# Mutating a nanobody against the GspE N-terminal domain

The target is a type II secretion system GspE N-terminal domain-containing protein from Spirochaetota: MQIGQMLIQEGLITKEELNVGLALQRYKRKNQKLGEILIDIGYLTIKDFEQILFMQLQDIDLEKELEQV

The starting binder is a 121-residue nanobody: QVQLQESGGGLVQPGGSLRLSCAASGRTSSSDPNSWFRQAPGKEREFVAVAIFAYGSIFYADSVQGRFTVSRDDAKNTVYLQMNSLKPEDTAVYYCAIKVELPSGRLETYWGQGTQVTVSS

Backbone model:
């Protein structure tokens, strides 16, 4: 699951706020990750971003375990 | 807990100017991001500007860069959108929003009701 979809699913940002981050990434900050942009503009806290990254890593580990079964 | 009221919309000719106001009531901070969005008939709501006044961080959509300016009057707890060189494609309902840190540490977004801007000859 992409990080933007996870942020909305967890109620941390709105669809409109995600679109702000994506627009800034596309046109002004091509080399910056979406989560970093959202933190810079105040839509996301570092704590919540770290929690989402942790959840994303757990999803990857679970998928690897299921593939090995 | 936070209420936002937009005002200053109206009918203007192409090339004209308008200043929108977003008055906030309730507990807010200059560290809270203030945003402007707009929605034209039949389109999705689109980003116009976002500002964090405490840090001097202000970002604009490419379509309005150089024509629109965001500012704040701290005493009135009011954010402004100065719109210059208006074009018919700027016609939309304009919304302000603020993302506020709650006592729990959770962030919450509040929206205004919108103000109509019409740019037509």

The target's site combines helical residues, including Glu16, Glu17, Val20, Leu24 and Ile41, with loops holding Leu12, Arg29 and Gly42 through Thr45. The nanobody meets it with both its CDR loops and its framework. Numbering is sequential along each chain and follows no antibody scheme.

All structures and binding outcomes here are computed, not measured. Each variant is compared with the template, the best design so far.

## Thr109→Met

Does predicted binding get worse or better with Thr109→Met? Much worse, most likely. In the starting design, Thr109 of CDR3 packs against target Glu17 and hydrogen-bonds to it. Methionine lacks the hydroxyl for that bond, but the variant has no reliable modelled placement, so the cause is uncertain. The template stays.

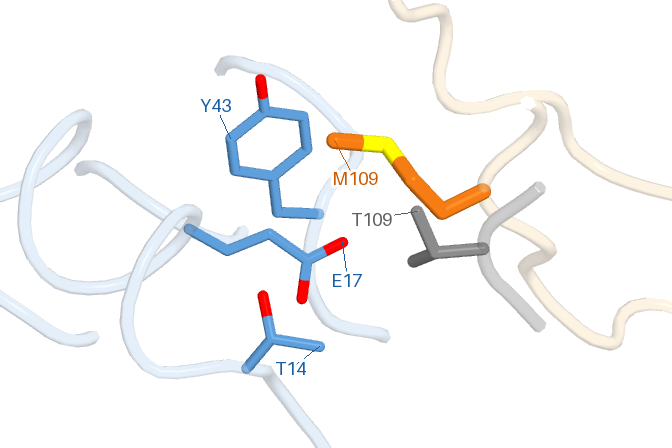
Thr109→Met near target Thr14, Glu17 and Tyr43, with the old side chain gray, the new one orange and target residues blue. Each close-up shows one of several predicted models, with close polar atoms joined by dashes; the text goes by what most predictions agree on, which may be fewer bonds.

## Thr109→Arg

Is Thr109→Arg worth synthesizing for tighter binding? No, it is predicted to bind worse. Arginine could in principle replace threonine's hydrogen bond to target Glu17 with a salt bridge, yet the model settles on no trustworthy arrangement. Threonine is retained.

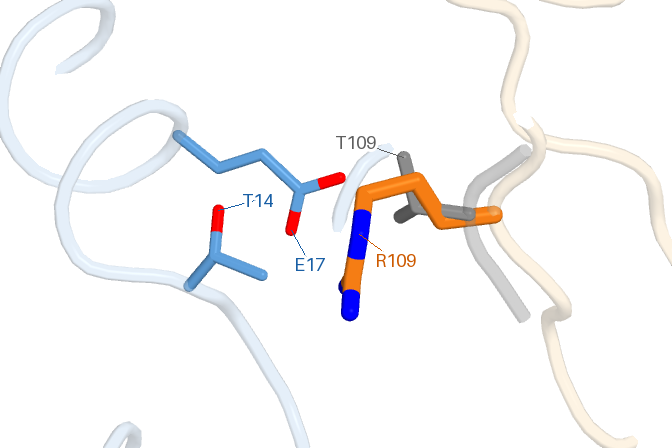
Thr109→Arg near target Thr14 and Glu17.

## Tyr55→Gly

Is predicted binding preserved, improved or reduced following Tyr55→Gly? Improved. Neither residue at this CDR2 position makes lasting contact with the target, so contacts do not explain the gain. Glycine may let the loop bend more comfortably. This variant becomes the template.

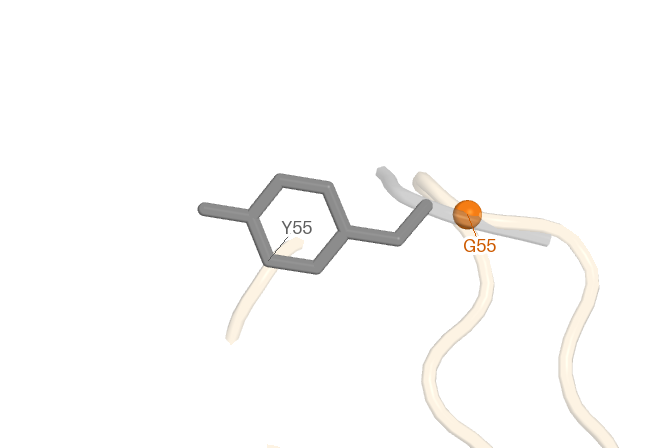
Tyr55→Gly, with no target residue close enough to draw.

## Leu107→Phe

Does Leu107→Phe weaken or strengthen predicted binding? Most likely neither. Leu107 of CDR3 rests on target Leu44 and Thr45. With phenylalanine the nanobody docks differently: the ring meets target Arg29 and Ile41, and its backbone hydrogen-bonds to that of target Asp40. The new arrangement offers no clear advantage, so leucine stays.

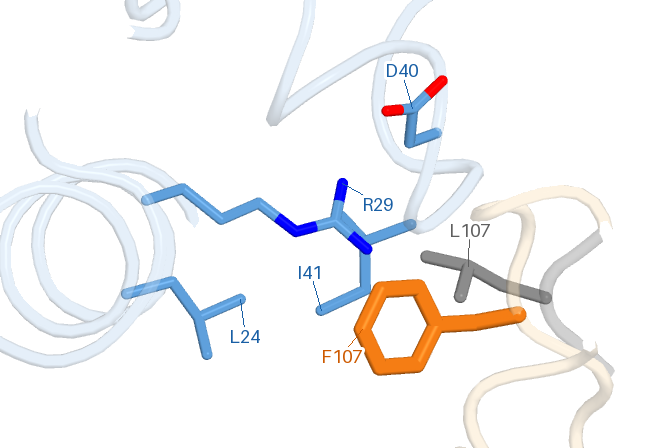
Leu107→Phe with target Leu24, Arg29, Asp40 and Ile41, the old binder overlaid on the new pose.

## Thr109→Met on the Gly55 template

Is Thr109→Met worth making on this template? No, its predicted binding is far worse. Thr109 still packs on and hydrogen-bonds to target Glu17, and replacing it again leaves the complex without a dependable pose. The mutation is not kept.

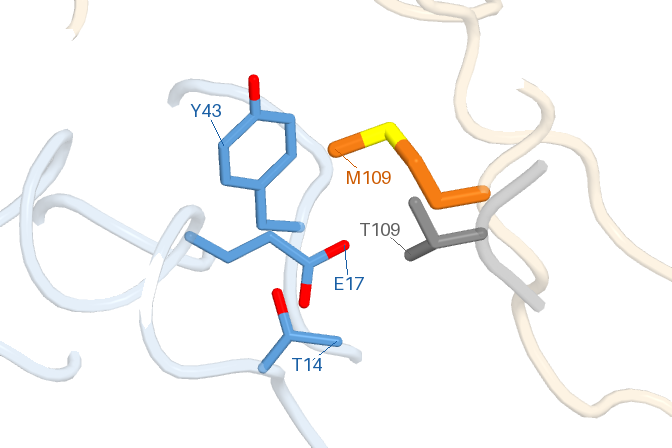
Thr109→Met near target Thr14, Glu17 and Tyr43.

## Ser35→Asn

Does Ser35→Asn preserve, improve or reduce modelled binding? It improves it. Both residues at this CDR1 position hydrogen-bond to target Tyr43, and the longer amide may do so at a more suitable spacing. Binder Ile52 now reaches target Leu24, while binder Phe59 moves from target Arg29 and Ile41 to Ala23 and Lys28. Asn35 joins the template.

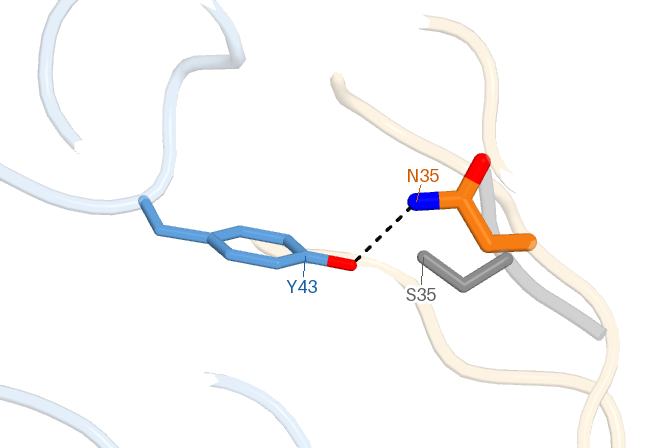
Ser35→Asn beside target Tyr43.

## Ile52→Lys

Is binding expected to get worse or better with Ile52→Lys? Much worse. Ile52 of CDR2 makes a hydrophobic contact with target Leu24, which lysine trades for a hydrogen bond to the backbone of target Asp40. Framework Glu44 and Arg45 also lose their salt bridges to target Lys15 and Glu16. The new bond probably cannot repay these losses, and isoleucine remains.

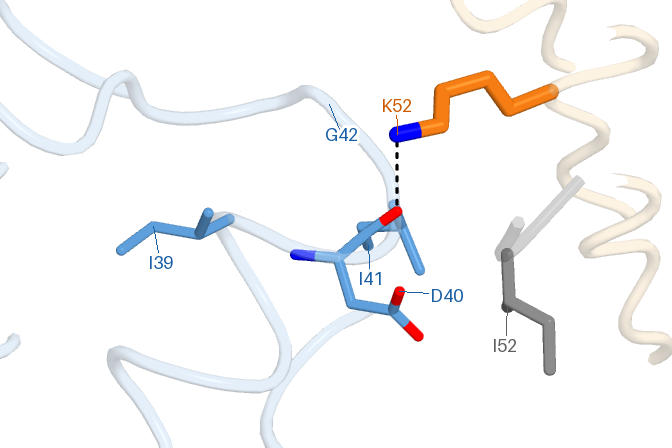
Ile52→Lys with target Ile39 through Gly42, the old binder overlaid on the new pose.

## Phe53→Trp

Would Phe53→Trp be worth synthesizing? No, it is expected to bind far worse. Phe53 of CDR2 only grazes target Arg29, and tryptophan finds no lasting partner. Binder Ile52 and Phe59 lose their packing on target Leu24 and Ala23, respectively, so the larger ring may act by disturbing its neighbours. The template is unchanged.

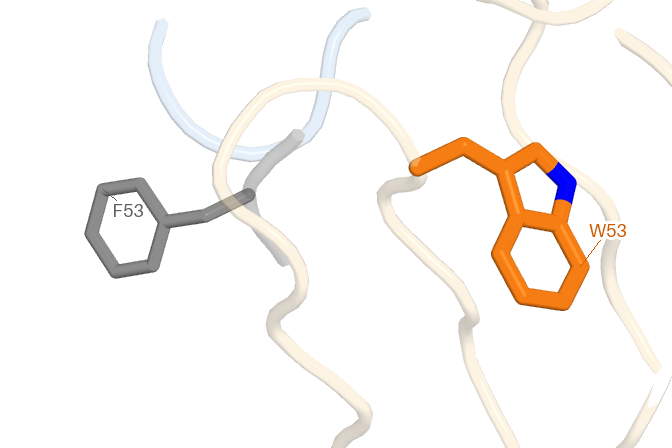
Phe53→Trp, the old binder overlaid on the new pose, with no target residue near enough to draw.

## Leu107→Pro

Is predicted binding preserved, improved or reduced following Leu107→Pro? Greatly reduced. Leucine lies across target Tyr43, Leu44 and Thr45, whereas proline touches only target Leu12. Its short ring covers less surface and constrains the CDR3 backbone, either of which could account for the loss. Leucine is kept.

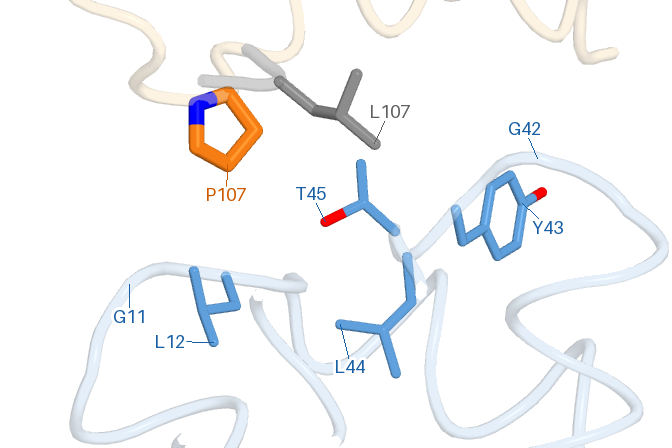
Leu107→Pro with target Gly11, Leu12 and Gly42 through Thr45.

## Phe59→Asp

Does modelled binding get worse or better with Phe59→Asp? Better, most likely. Phe59 of CDR2 packs against target Ala23, Leu24 and Lys28. Aspartate keeps the Leu24 contact and forms a salt bridge with target Arg29.

The nanobody also shifts, bringing its Asn35, Phe47 and Val50 against target Tyr43, Leu24 and Ile41, respectively, while its Glu44 leaves target Lys15. The new charge pair plausibly anchors this placement. Asp59 is carried forward.

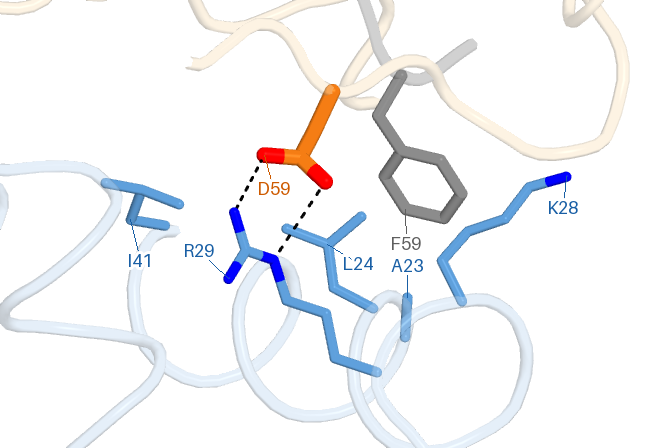
Phe59→Asp with target Ala23, Leu24, Lys28, Arg29 and Ile41.

## Pro33→Arg

Is Pro33→Arg worth making for tighter binding? No, the prediction is weaker binding. Pro33 of CDR1 sits against target Gly42. Arginine keeps that contact and adds a hydrogen bond to the Gly42 backbone, so the contacts alone do not explain the decline. Proline's rigidity may help shape the loop, and it stays.

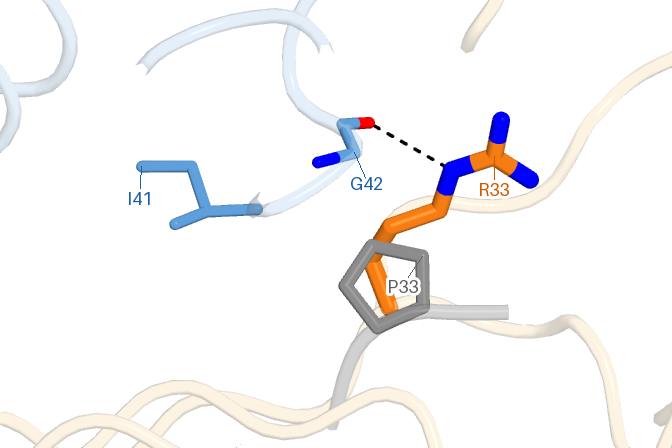
Pro33→Arg beside target Ile41 and Gly42.

## Gly105→Glu

Does Gly105→Glu preserve, improve or reduce predicted binding? It roughly preserves it. Gly105 of CDR3 just brushes target Thr45. Glutamate forms a salt bridge with target Lys47, but binder Leu107 slips off target Tyr43. The changes may cancel, or a charge pair at the interface edge may contribute little. The template keeps glycine.

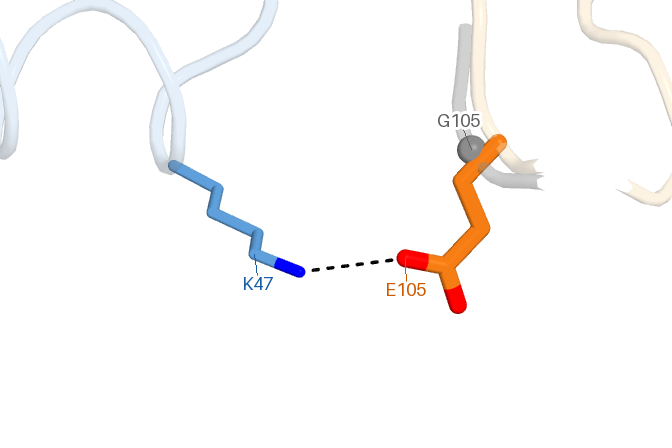
Gly105→Glu beside target Lys47.

## Asp59→Asn

Is binding predicted to get worse or better with Asp59→Asn? Worse. Asparagine is nearly the same size as aspartate and still touches target Leu24, but the salt bridge to target Arg29 becomes a neutral hydrogen bond. This close comparison suggests that the negative charge itself matters. Asp59 stays.

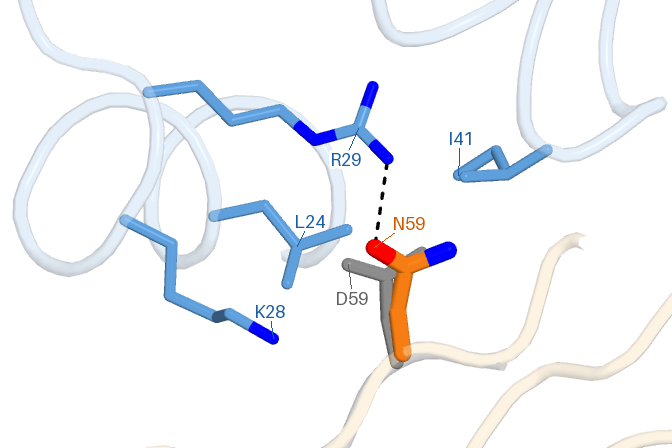
Asp59→Asn with target Leu24, Lys28, Arg29 and Ile41.

## Asn35→Phe

Is the Asn35→Phe variant worth synthesizing? No, it is expected to bind much worse. Asn35 both packs against and hydrogen-bonds to target Tyr43. Phenylalanine cannot make that bond and may be too bulky, although the model gives no reliable pose in which to check. Asparagine remains.

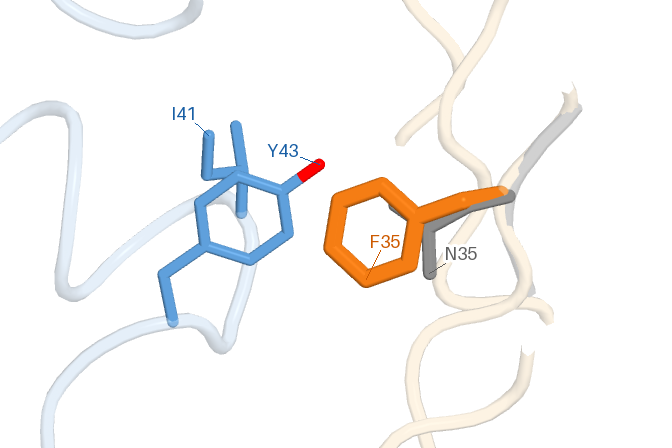
Asn35→Phe with target Ile41 and Tyr43, the variant overlaid on the earlier design's pose.

## Asp59→Leu

Is modelled binding preserved, improved or reduced following Asp59→Leu? Sharply reduced. Leucine keeps the contact with target Leu24 but offers target Arg29 neither a charge nor a hydrogen bond. The nanobody shifts, regaining some earlier framework contacts while losing the packing of its Pro33, Asn35 and Phe47 on target Gly42, Tyr43 and Leu24. This supports the idea of Asp59 as an anchor, and it is retained.

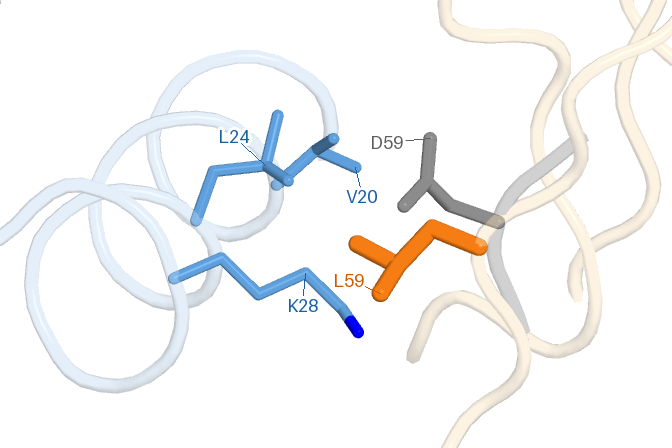
Asp59→Leu with target Val20, Leu24 and Lys28, the old binder overlaid on the new pose.

## Ile52→Phe

Does predicted binding get worse or better with Ile52→Phe? Worse, most likely. In this template, Ile52 rests on target Ile41. Phenylalanine keeps that contact and extends to target Gly42, with no evident loss to explain the result. Taken with the lysine variant, this suggests a preference for a compact hydrophobic side chain. Isoleucine stays.

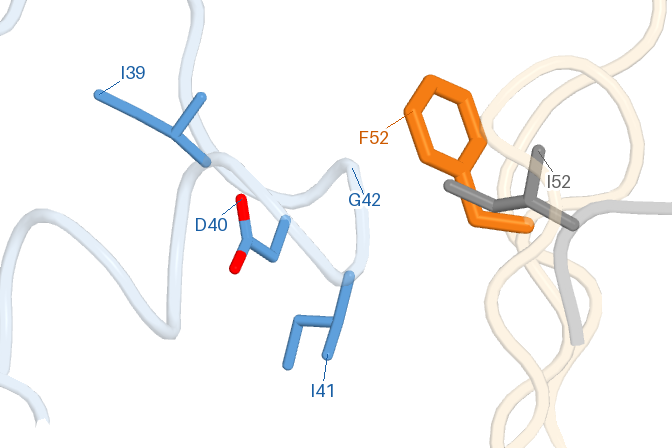
Ile52→Phe with target Ile39 through Gly42.

## Ser57→Phe

Would Ser57→Phe be worth making? No, binding is predicted to fall steeply. Ser57 of CDR2 lightly touches target Arg29 and Asp40, while phenylalanine presses against target Arg29 and Ile41. Despite some gains elsewhere, binder Val50 loses target Ile41, Leu107 loses target Tyr43, and Arg45 loses its salt bridge to target Glu16. The ring seems to displace more useful contacts, so serine is kept.

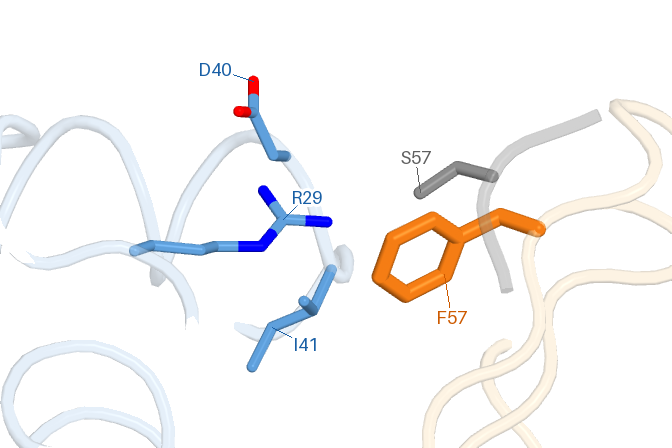
Ser57→Phe with target Arg29, Asp40 and Ile41.

## Thr109→Met on the Gly55 + Asn35 + Asp59 template

Is predicted binding preserved, improved or reduced following Thr109→Met here? Improved. Thr109 now only skims target Glu17, and the longer methionine packs against both Glu17 and target Tyr43. Binder Lys99 gains a hydrogen bond to the Tyr43 backbone, and framework Trp111 meets target Glu16.

The same mutation fared badly when threonine had a hydrogen bond to lose. The intervening mutations have probably reseated the nanobody so that methionine fills a gap. Met109 enters the template.

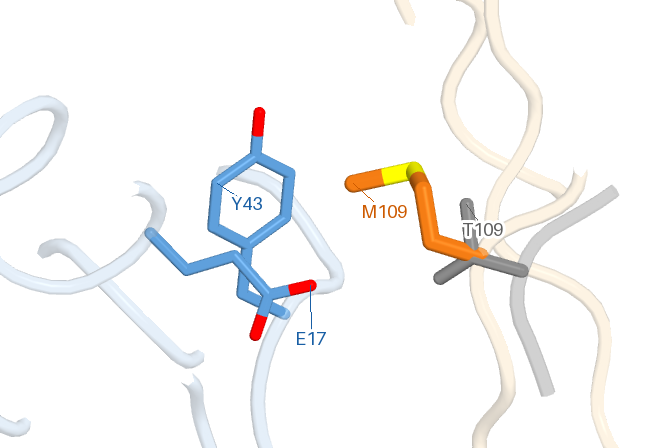
Thr109→Met beside target Glu17 and Tyr43.

## Met109→Ser

Does modelled binding get worse or better with Met109→Ser? Worse. Serine scarcely reaches target Glu17 and gives up the packing on target Tyr43. The contacts that binder Lys99 and Trp111 gained with methionine also disappear. In this pose, reach appears more valuable than a hydroxyl, so methionine stays.

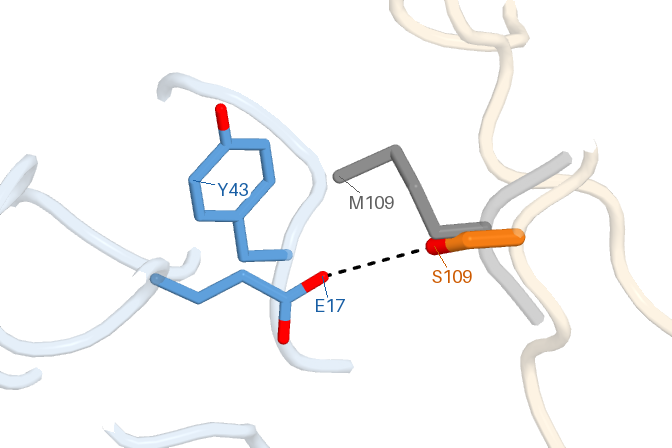
Met109→Ser beside target Glu17 and Tyr43.

## The resulting design

The best design carries Ser35→Asn + Tyr55→Gly + Phe59→Asp + Thr109→Met. It is predicted to bind far better than the starting nanobody, with a confidently modelled interface.

Its sequence is: QVQLQESGGGLVQPGGSLRLSCAASGRTSSSDPNNWFRQAPGKEREFVAVAIFAGGSIDYADSVQGRFTVSRDDAKNTVYLQMNSLKPEDTAVYYCAIKVELPSGRLEMYWGQGTQVTVSS

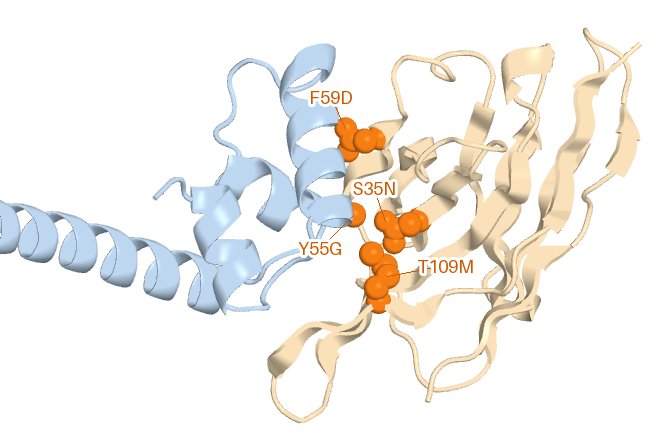
The whole final complex, with the target pale blue, the binder pale orange and the side chains that differ from the start shown as orange spheres.

## What this target wants from a binder

The predictions favor surrounding target Tyr43 with a modest polar side chain at binder position 35, leucine at 107 and methionine at 109. Binder Lys99 also packs there and forms a salt bridge with target Glu17. Methionine is favored only once Asn35 and Asp59 are in place, so a mutation's value can depend on its template.

At target Arg29, the predictions favor a negative charge at binder position 59, with small, polar Ser57 hydrogen-bonding alongside. Target Val20, Leu24 and Ile41 are covered by hydrophobic binder residues Pro33, Phe37, Phe47, Val50 and Ile52, while framework Arg45 pairs with target Glu16. Of these, only positions 33 and 52 are varied, and both do best unchanged. Glycine is preferred to tyrosine at 55, away from the interface.

The predictions disfavor larger aromatic rings at binder positions 35, 52, 53 and 57, long basic side chains at 33 and 52, proline at 107, and loss of the charge at 59. An added hydrogen bond or salt bridge does not by itself improve predicted binding, so judge each by what happens to the rest of the interface.